Client: The target is the molybdopterin synthase sulfur carrier subunit from Marinagarivorans: MSSIKLCFFAALSESLGVRDENYPLDSTISLDALKKALTQRGQHWQALADPSILCAINQEMAAGNPDINPNDEVAFFPPVTGG

The starting design is a 70-residue minibinder: NRRERRRRFARKFRKLFIEEGNPEEARKYLERFAKENPEEADLLLIGLSLAASGNEEDVEEFIEWFVRRQ

Structure prediction before any mutation:
């Protein structure tokens, strides 16, 4: 079973109650599809719907809606200006 | 290489920010590193924001992640 690693930082990890997790993934999905799946988990996951949330895939900042492949790492950060 | 440059950055940034408690010098170093390594600039903006907040735990977690292989 293939997976990706999800990492959550700072105030985002606190509000979600998770620092990182393995997310099962056998085939490519888009970043938007991943975010949609995560926000459907529950009310507190709606924080990921905020367009100011920053994402990095394999430690490169994501622009637009890139693809995510099995064995990738996806990191989520709160907005840089929100402090 | 890029991995080694990240490790060197992390060591010095941690020393300035955490060990020496000098956030101003840590910020100046980060800004210089980002100028010299433009491919890192977007991620280092996150590091800069975390350092400005003063939360050492958030900064340490970012640093550890930044140097982690893949």

Where do they meet?

Consultant: On a largely hydrophobic face of the target: strand residues Phe9, Leu54, Ala56, Ala75 and Phe77, plus loop residues Met61 and Val80. Polar Lys5, Glu14, Arg19, Gln59, Glu60 and Glu73 border it. The binder lays its third and fourth helices against this face, while its first reaches Gln59 and Glu60. All structures and binding outcomes here are computed, not measured.

Client: Does W65R, in the fourth helix, compromise recognition of the target?

Consultant: Yes, predicted recognition is severely compromised. The binder's Trp65 lies against the target's Phe9, Ala56, Gln59, Ala75 and Phe77, hydrogen-bonding to Glu73 and, through backbone, to Gln59. With arginine, no reliable complex emerges. A flexible, charged chain probably cannot replace a broad ring on that surface.

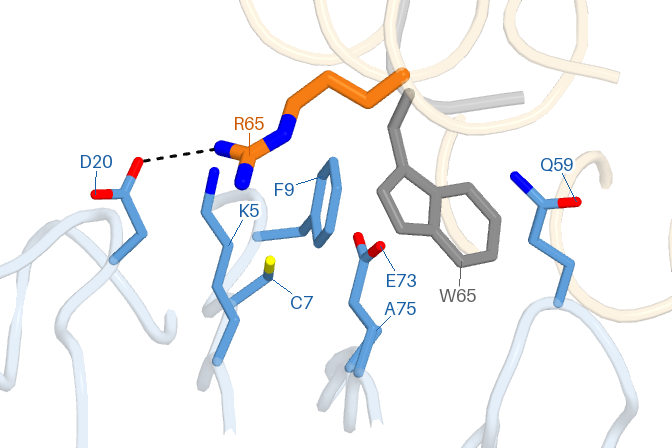
W65R near the target's Phe9, Gln59, Glu73 and Ala75, with the old side chain gray, the new one orange and target residues blue. Only one of the repeated predictions is pictured each time, with dashes for its possible hydrogen bonds; the text counts only contacts that most of the models share.

Client: Will the target be bound less tightly after R6Y and D58E?

Consultant: Yes, far less tightly in the prediction. In the binder's first helix, Arg6 hydrogen-bonds to target Gln59; in its fourth, Asp58 touches target Ala10, near the similarly charged Glu14. The variant has no dependable placement, so neither replacement can be singled out.

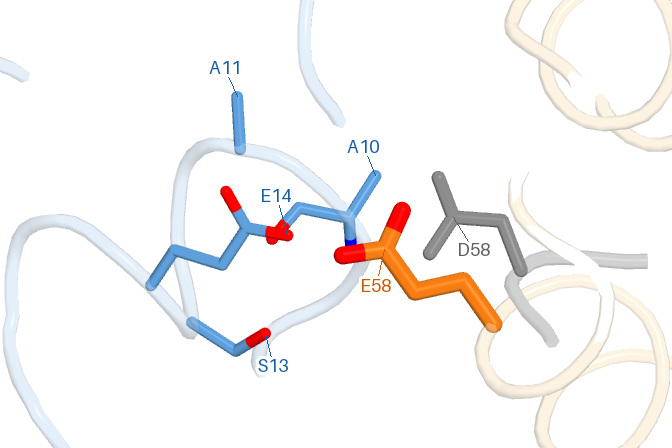
D58E beside the target's Ala10, Ala11, Ser13 and Glu14.

Client: True or false: E39D, D58L and Q70E together strengthen binding.

Consultant: False; predicted binding gets much weaker. The binder's Glu39 and Gln70 have no steady contacts to lose. Leucine at 58 would remove the repulsion with target Glu14, yet no convincing complex forms, and the contacts do not say why.

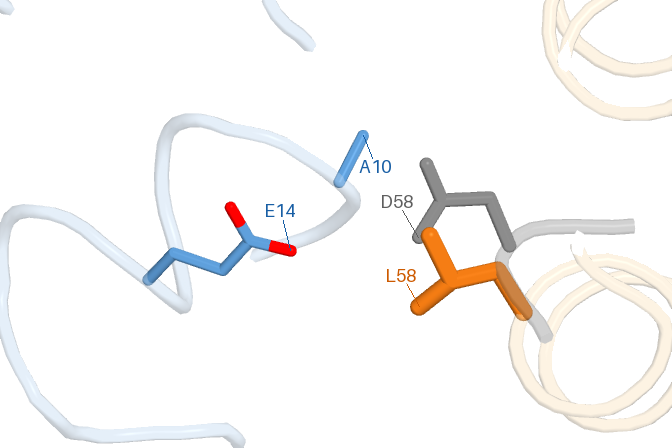
D58L with the target's Ala10 and Glu14.

Client: What is the impact of I46L, S49G and D58A on binding strength?

Consultant: Predicted strength decreases. In the third helix, Ile46 touches the target's Leu54, Met61 and Phe77; leucine trades Leu54 for Val80. Gly49 largely gives up serine's contact with Val80, while Ala58 still meets Ala10. The binder's Arg2 also loses its salt bridge to target Glu60, and its Phe62 leaves Phe77. Looser packing may be responsible.

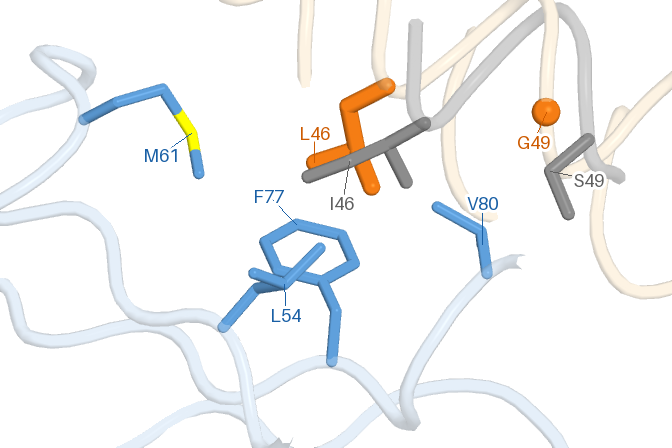
I46L and S49G with the target's Leu54, Met61, Phe77 and Val80.

Client: My colleague thinks the N55D variant binds more poorly than the running best. Is that true?

Consultant: No, predicted binding is comparable. Asn55, in a binder loop, has no steady partner. Aspartate brings negative charge near target Glu14, apparently at little cost on this periphery. The starting design remains the running best.

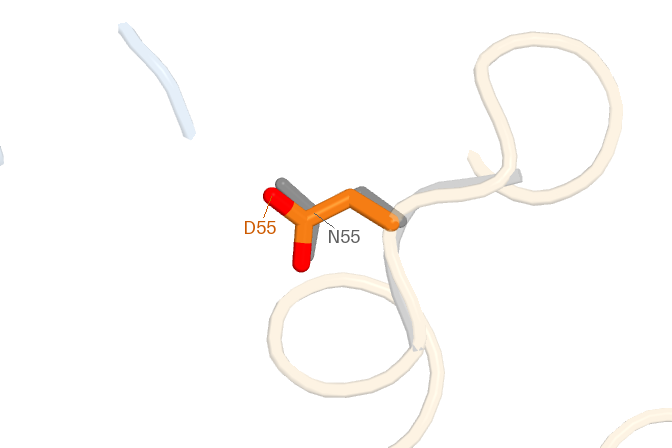
N55D, with no target residue near enough to be drawn.

Client: Can the variant with D42G and E61H out-bind the running best?

Consultant: Yes, it is predicted to, and both replacements carry forward. Gly42, in the third helix, only grazes target Met61, which aspartate rested against. His61, in the fourth, keeps contact with target Phe9 and lies against Arg19 in place of glutamate's salt bridge. The binder's Gln70 gains a hydrogen bond to Glu73. Shedding acidic groups beside hydrophobic residues may help, but the credit cannot be divided.

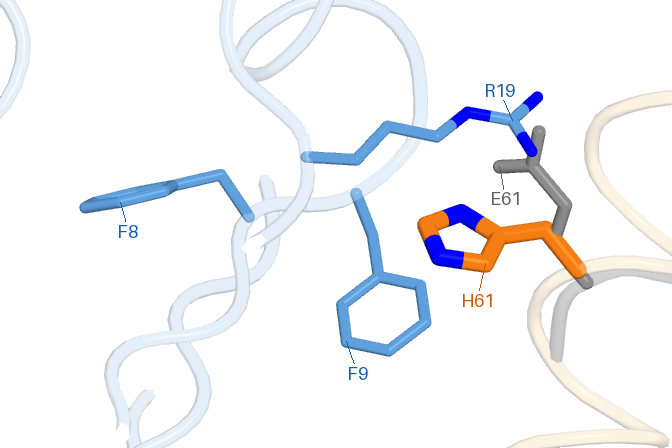
E61H beside the target's Phe8, Phe9 and Arg19.

Client: Do L43I and I46K compromise recognition?

Consultant: Yes, heavily, according to the prediction. Ile43 keeps leucine's contacts with the target's Gln59 and Met61. Lys46 retains Leu54 and Phe77, leaves Met61, touches Val80 and hydrogen-bonds to the Pro78 backbone. That bond may not repay putting a charge among hydrophobic residues, though L43I could contribute too.

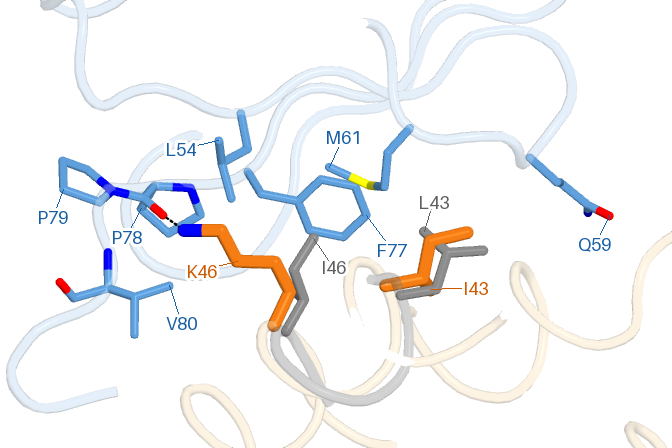
I46K and L43I with the target's Leu54, Gln59, Met61, Phe77, Pro78 and Val80.

Client: Will the target be held less tightly after R6Q and I46T?

Consultant: Yes, the modelled hold is much weaker. Gln6 loses arginine's hydrogen bonds to target Gln59, and the Arg2 bridge to target Glu60 goes too. Thr46 keeps isoleucine's neighbors but is smaller and more polar. Either replacement could account for the loss.

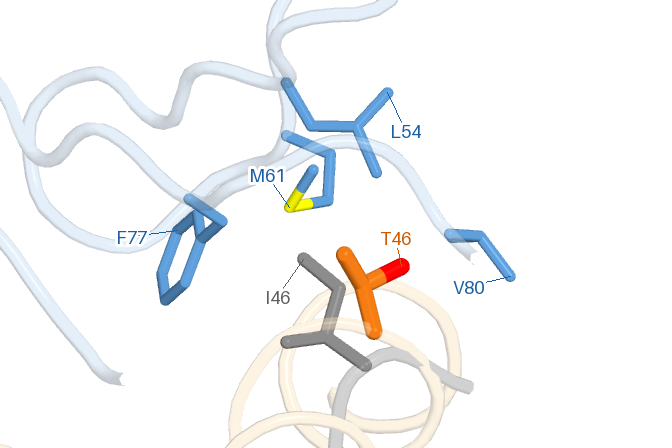
I46T among the target's Leu54, Met61, Phe77 and Val80.

Client: True or false: F62S strengthens binding.

Consultant: False; computed binding falls sharply. Phe62, in the fourth helix, rests on target Phe77, whereas serine touches Phe9 instead. The third helix's contacts shift too, with Leu43 leaving target Met61 and Ile46 leaving Leu54. The ring probably both covers Phe77 and helps position the neighboring helix.

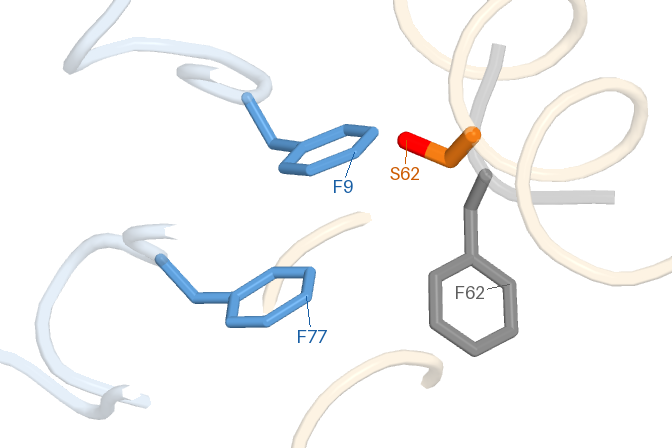
F62S with the target's Phe9 and Phe77.

Client: How do N55L, F66Y and R68Y affect binding strength?

Consultant: It is predicted to drop steeply. Leu55 loses a faint contact with target Glu14, and Tyr66 only brushes Gln59, as phenylalanine does. Arg68, in the binder's tail, makes a salt bridge to target Glu73 and a backbone hydrogen bond to Gln59; tyrosine keeps neither. The Gln70 bond to Glu73 also disappears. R68Y is the likeliest cause, though it is not isolated.

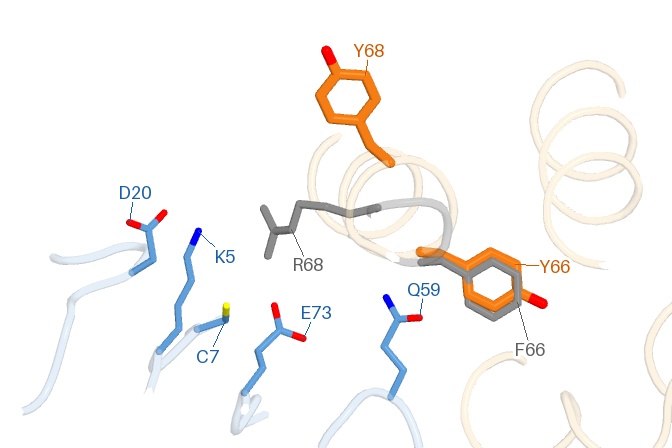
R68Y and F66Y near the target's Lys5, Asp20, Gln59 and Glu73.

Client: My colleague expects H61Y with Q70N to bind more poorly than the running best. Do you agree?

Consultant: Yes, the prediction sides with your colleague. Tyr61 touches the target's Phe9 and Arg19, just as histidine does. The shorter Asn70 loses Glu73 and hydrogen-bonds to Gln59. The bulkier ring or the lost bond could matter; these contacts do not settle which.

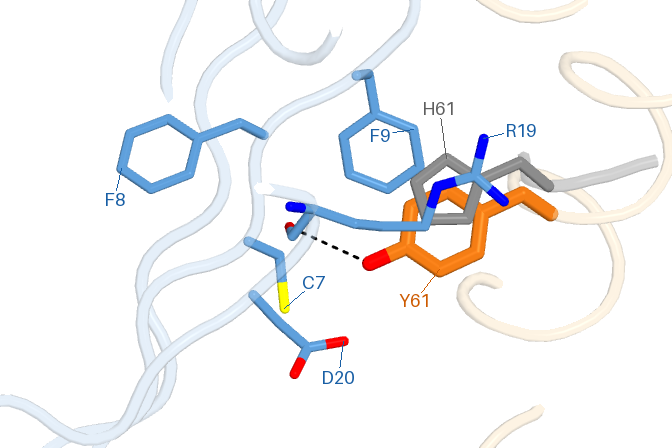
H61Y beside the target's Phe8, Phe9, Arg19 and Asp20.

Client: Can E57A, F62W and Q70N together out-bind the running best?

Consultant: No, the prediction is a tie, so none is kept. Ala57 gives up a salt bridge to target Arg19, Trp62 only skims Phe9 and Phe77, and Asn70 again loses Glu73. Those polar links seem dispensable here, which casts some suspicion on H61Y in the previous step. Tryptophan may preserve bulk that serine lacks.

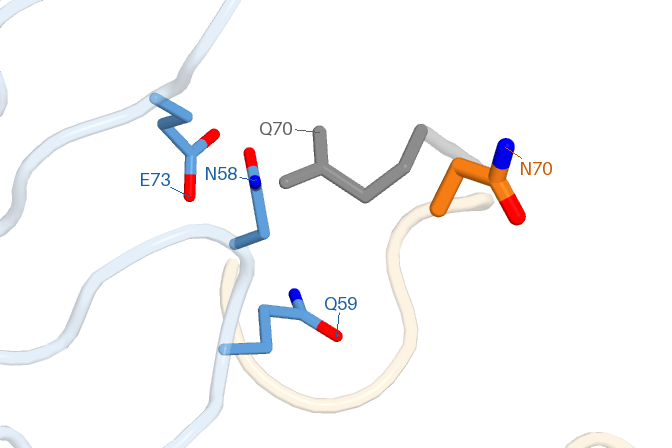
Q70N near the target's Asn58, Gln59 and Glu73.

Client: Does R6V compromise recognition?

Consultant: Yes, predicted recognition suffers greatly. Valine cannot make arginine's hydrogen bonds to target Gln59. The binder's Arg2 also loses Glu60, and its Arg68 loses the backbone bond to Gln59. With glutamine and tyrosine also appearing in weaker variants, position 6 seems to need a long, positively charged donor.

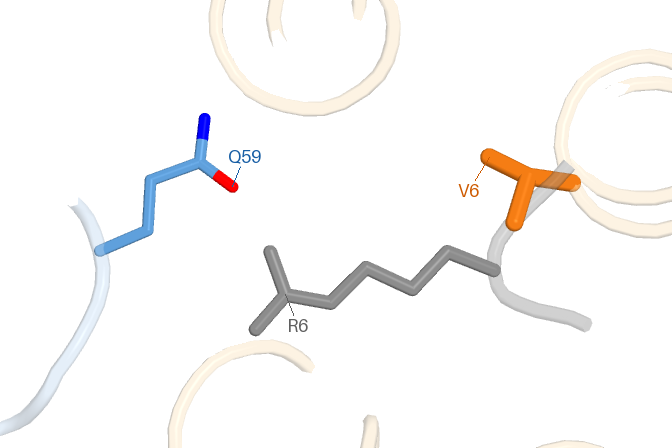
R6V with the target's Gln59.

Client: Is the target bound less tightly after R2Y, L43I and I46V?

Consultant: Yes, far less tightly, as modelled. Tyr2 forfeits the salt bridge to target Glu60. Ile43 keeps its neighbors, but the smaller Val46 retains only Phe77, losing Leu54 and Met61. Both the lost charge pair and the thinner packing plausibly contribute.

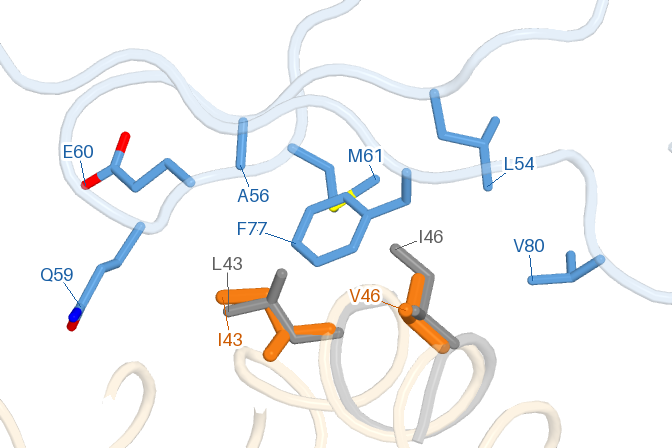
I46V and L43I with the target's Leu54, Gln59, Met61 and Phe77.

Client: True or false: E4R strengthens binding.

Consultant: True, predicted binding improves, and this step becomes the running best. Neither residue at this first-helix position touches the target steadily, so contacts do not explain it. Extra positive charge might suit a target with nearby acidic residues, but that is conjecture.

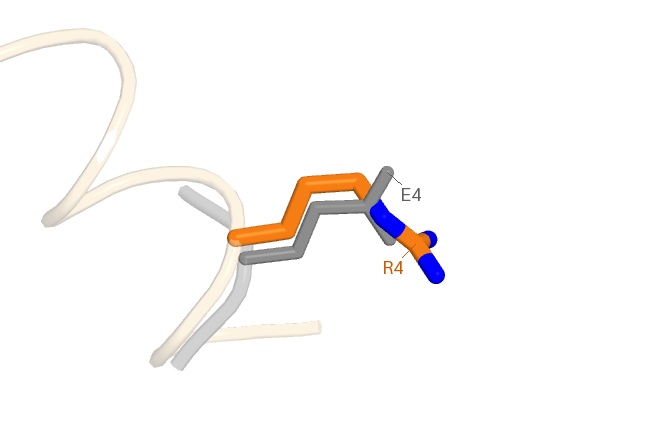
E4R, with no target residue within drawing range.

Client: What do F62S, R68L and Q70I do to binding strength?

Consultant: Predicted strength plummets, and no trustworthy arrangement remains. The replacements remove the ring on target Phe77 and the tail's polar links to Glu73. F62S is very damaging alone, so this says little about the other two.

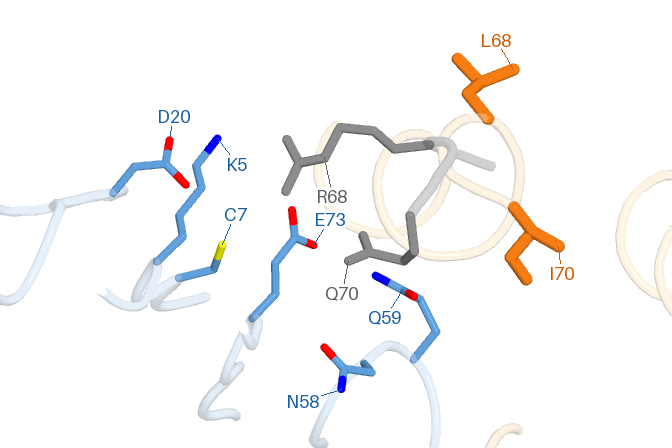
R68L and Q70I near the target's Lys5, Asp20, Gln59 and Glu73.

Client: Is my colleague right that R6K, L44M and G47L together bind more poorly than the running best?

Consultant: No, predicted binding is stronger, and all three are kept. Lys6 preserves the positive charge and the hydrogen bond to target Gln59. Positions 44 and 47, in the third helix, lack steady target contacts before and after. The binder's Leu43 now reaches Phe77, while Trp65 adds packing against Glu73 and leaves Ala56. Altered packing within the binder may help, but no single replacement can take the credit.

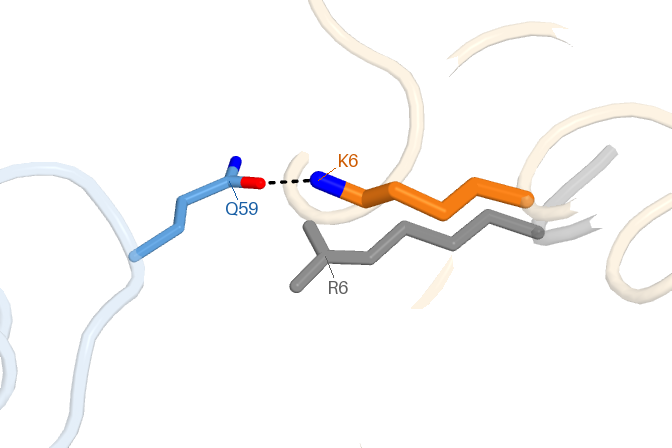
R6K with the target's Gln59.

Client: Which design is best overall?

Consultant: That one, carrying E4R, R6K, D42G, L44M, G47L and E61H. Its interface is modelled with confidence, and its predicted binding far exceeds the start's: NRRRRKRRFARKFRKLFIEEGNPEEARKYLERFAKENPEEAGLMLILLSLAASGNEEDVEHFIEWFVRRQ

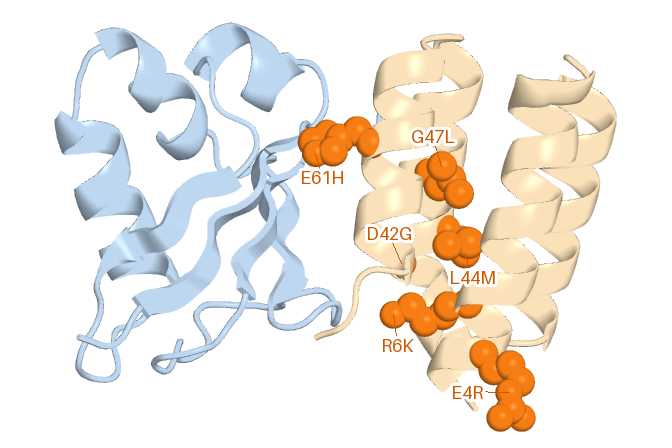
The whole final complex, with the target pale blue, the binder pale orange and side chains that differ from the start as orange spheres.

Client: What does this target want from a binder?

Consultant: The predictions favor hydrophobic cover for its Phe9, Leu54, Met61 and Phe77. On the binder, that means tryptophan at 65, which also hydrogen-bonds to Glu73, a large aromatic at 62, leucine at 43 and isoleucine at 46. Every variant altering 46 does worse, though each has other replacements too.

Around that core, they favor lysine or arginine at 6 for the target's Gln59, arginine at 2 for Glu60, and probably arginine at 68, which ends up paired with Asp20. Histidine at 61, against Phe9 and Arg19, is favored together with glycine at 42, and arginine at 4 helps without direct contact.

They argue against putting charged or small polar side chains in the core, removing the positive charge at 6, or assuming that Asp58 should go merely because the target's Glu14 is close.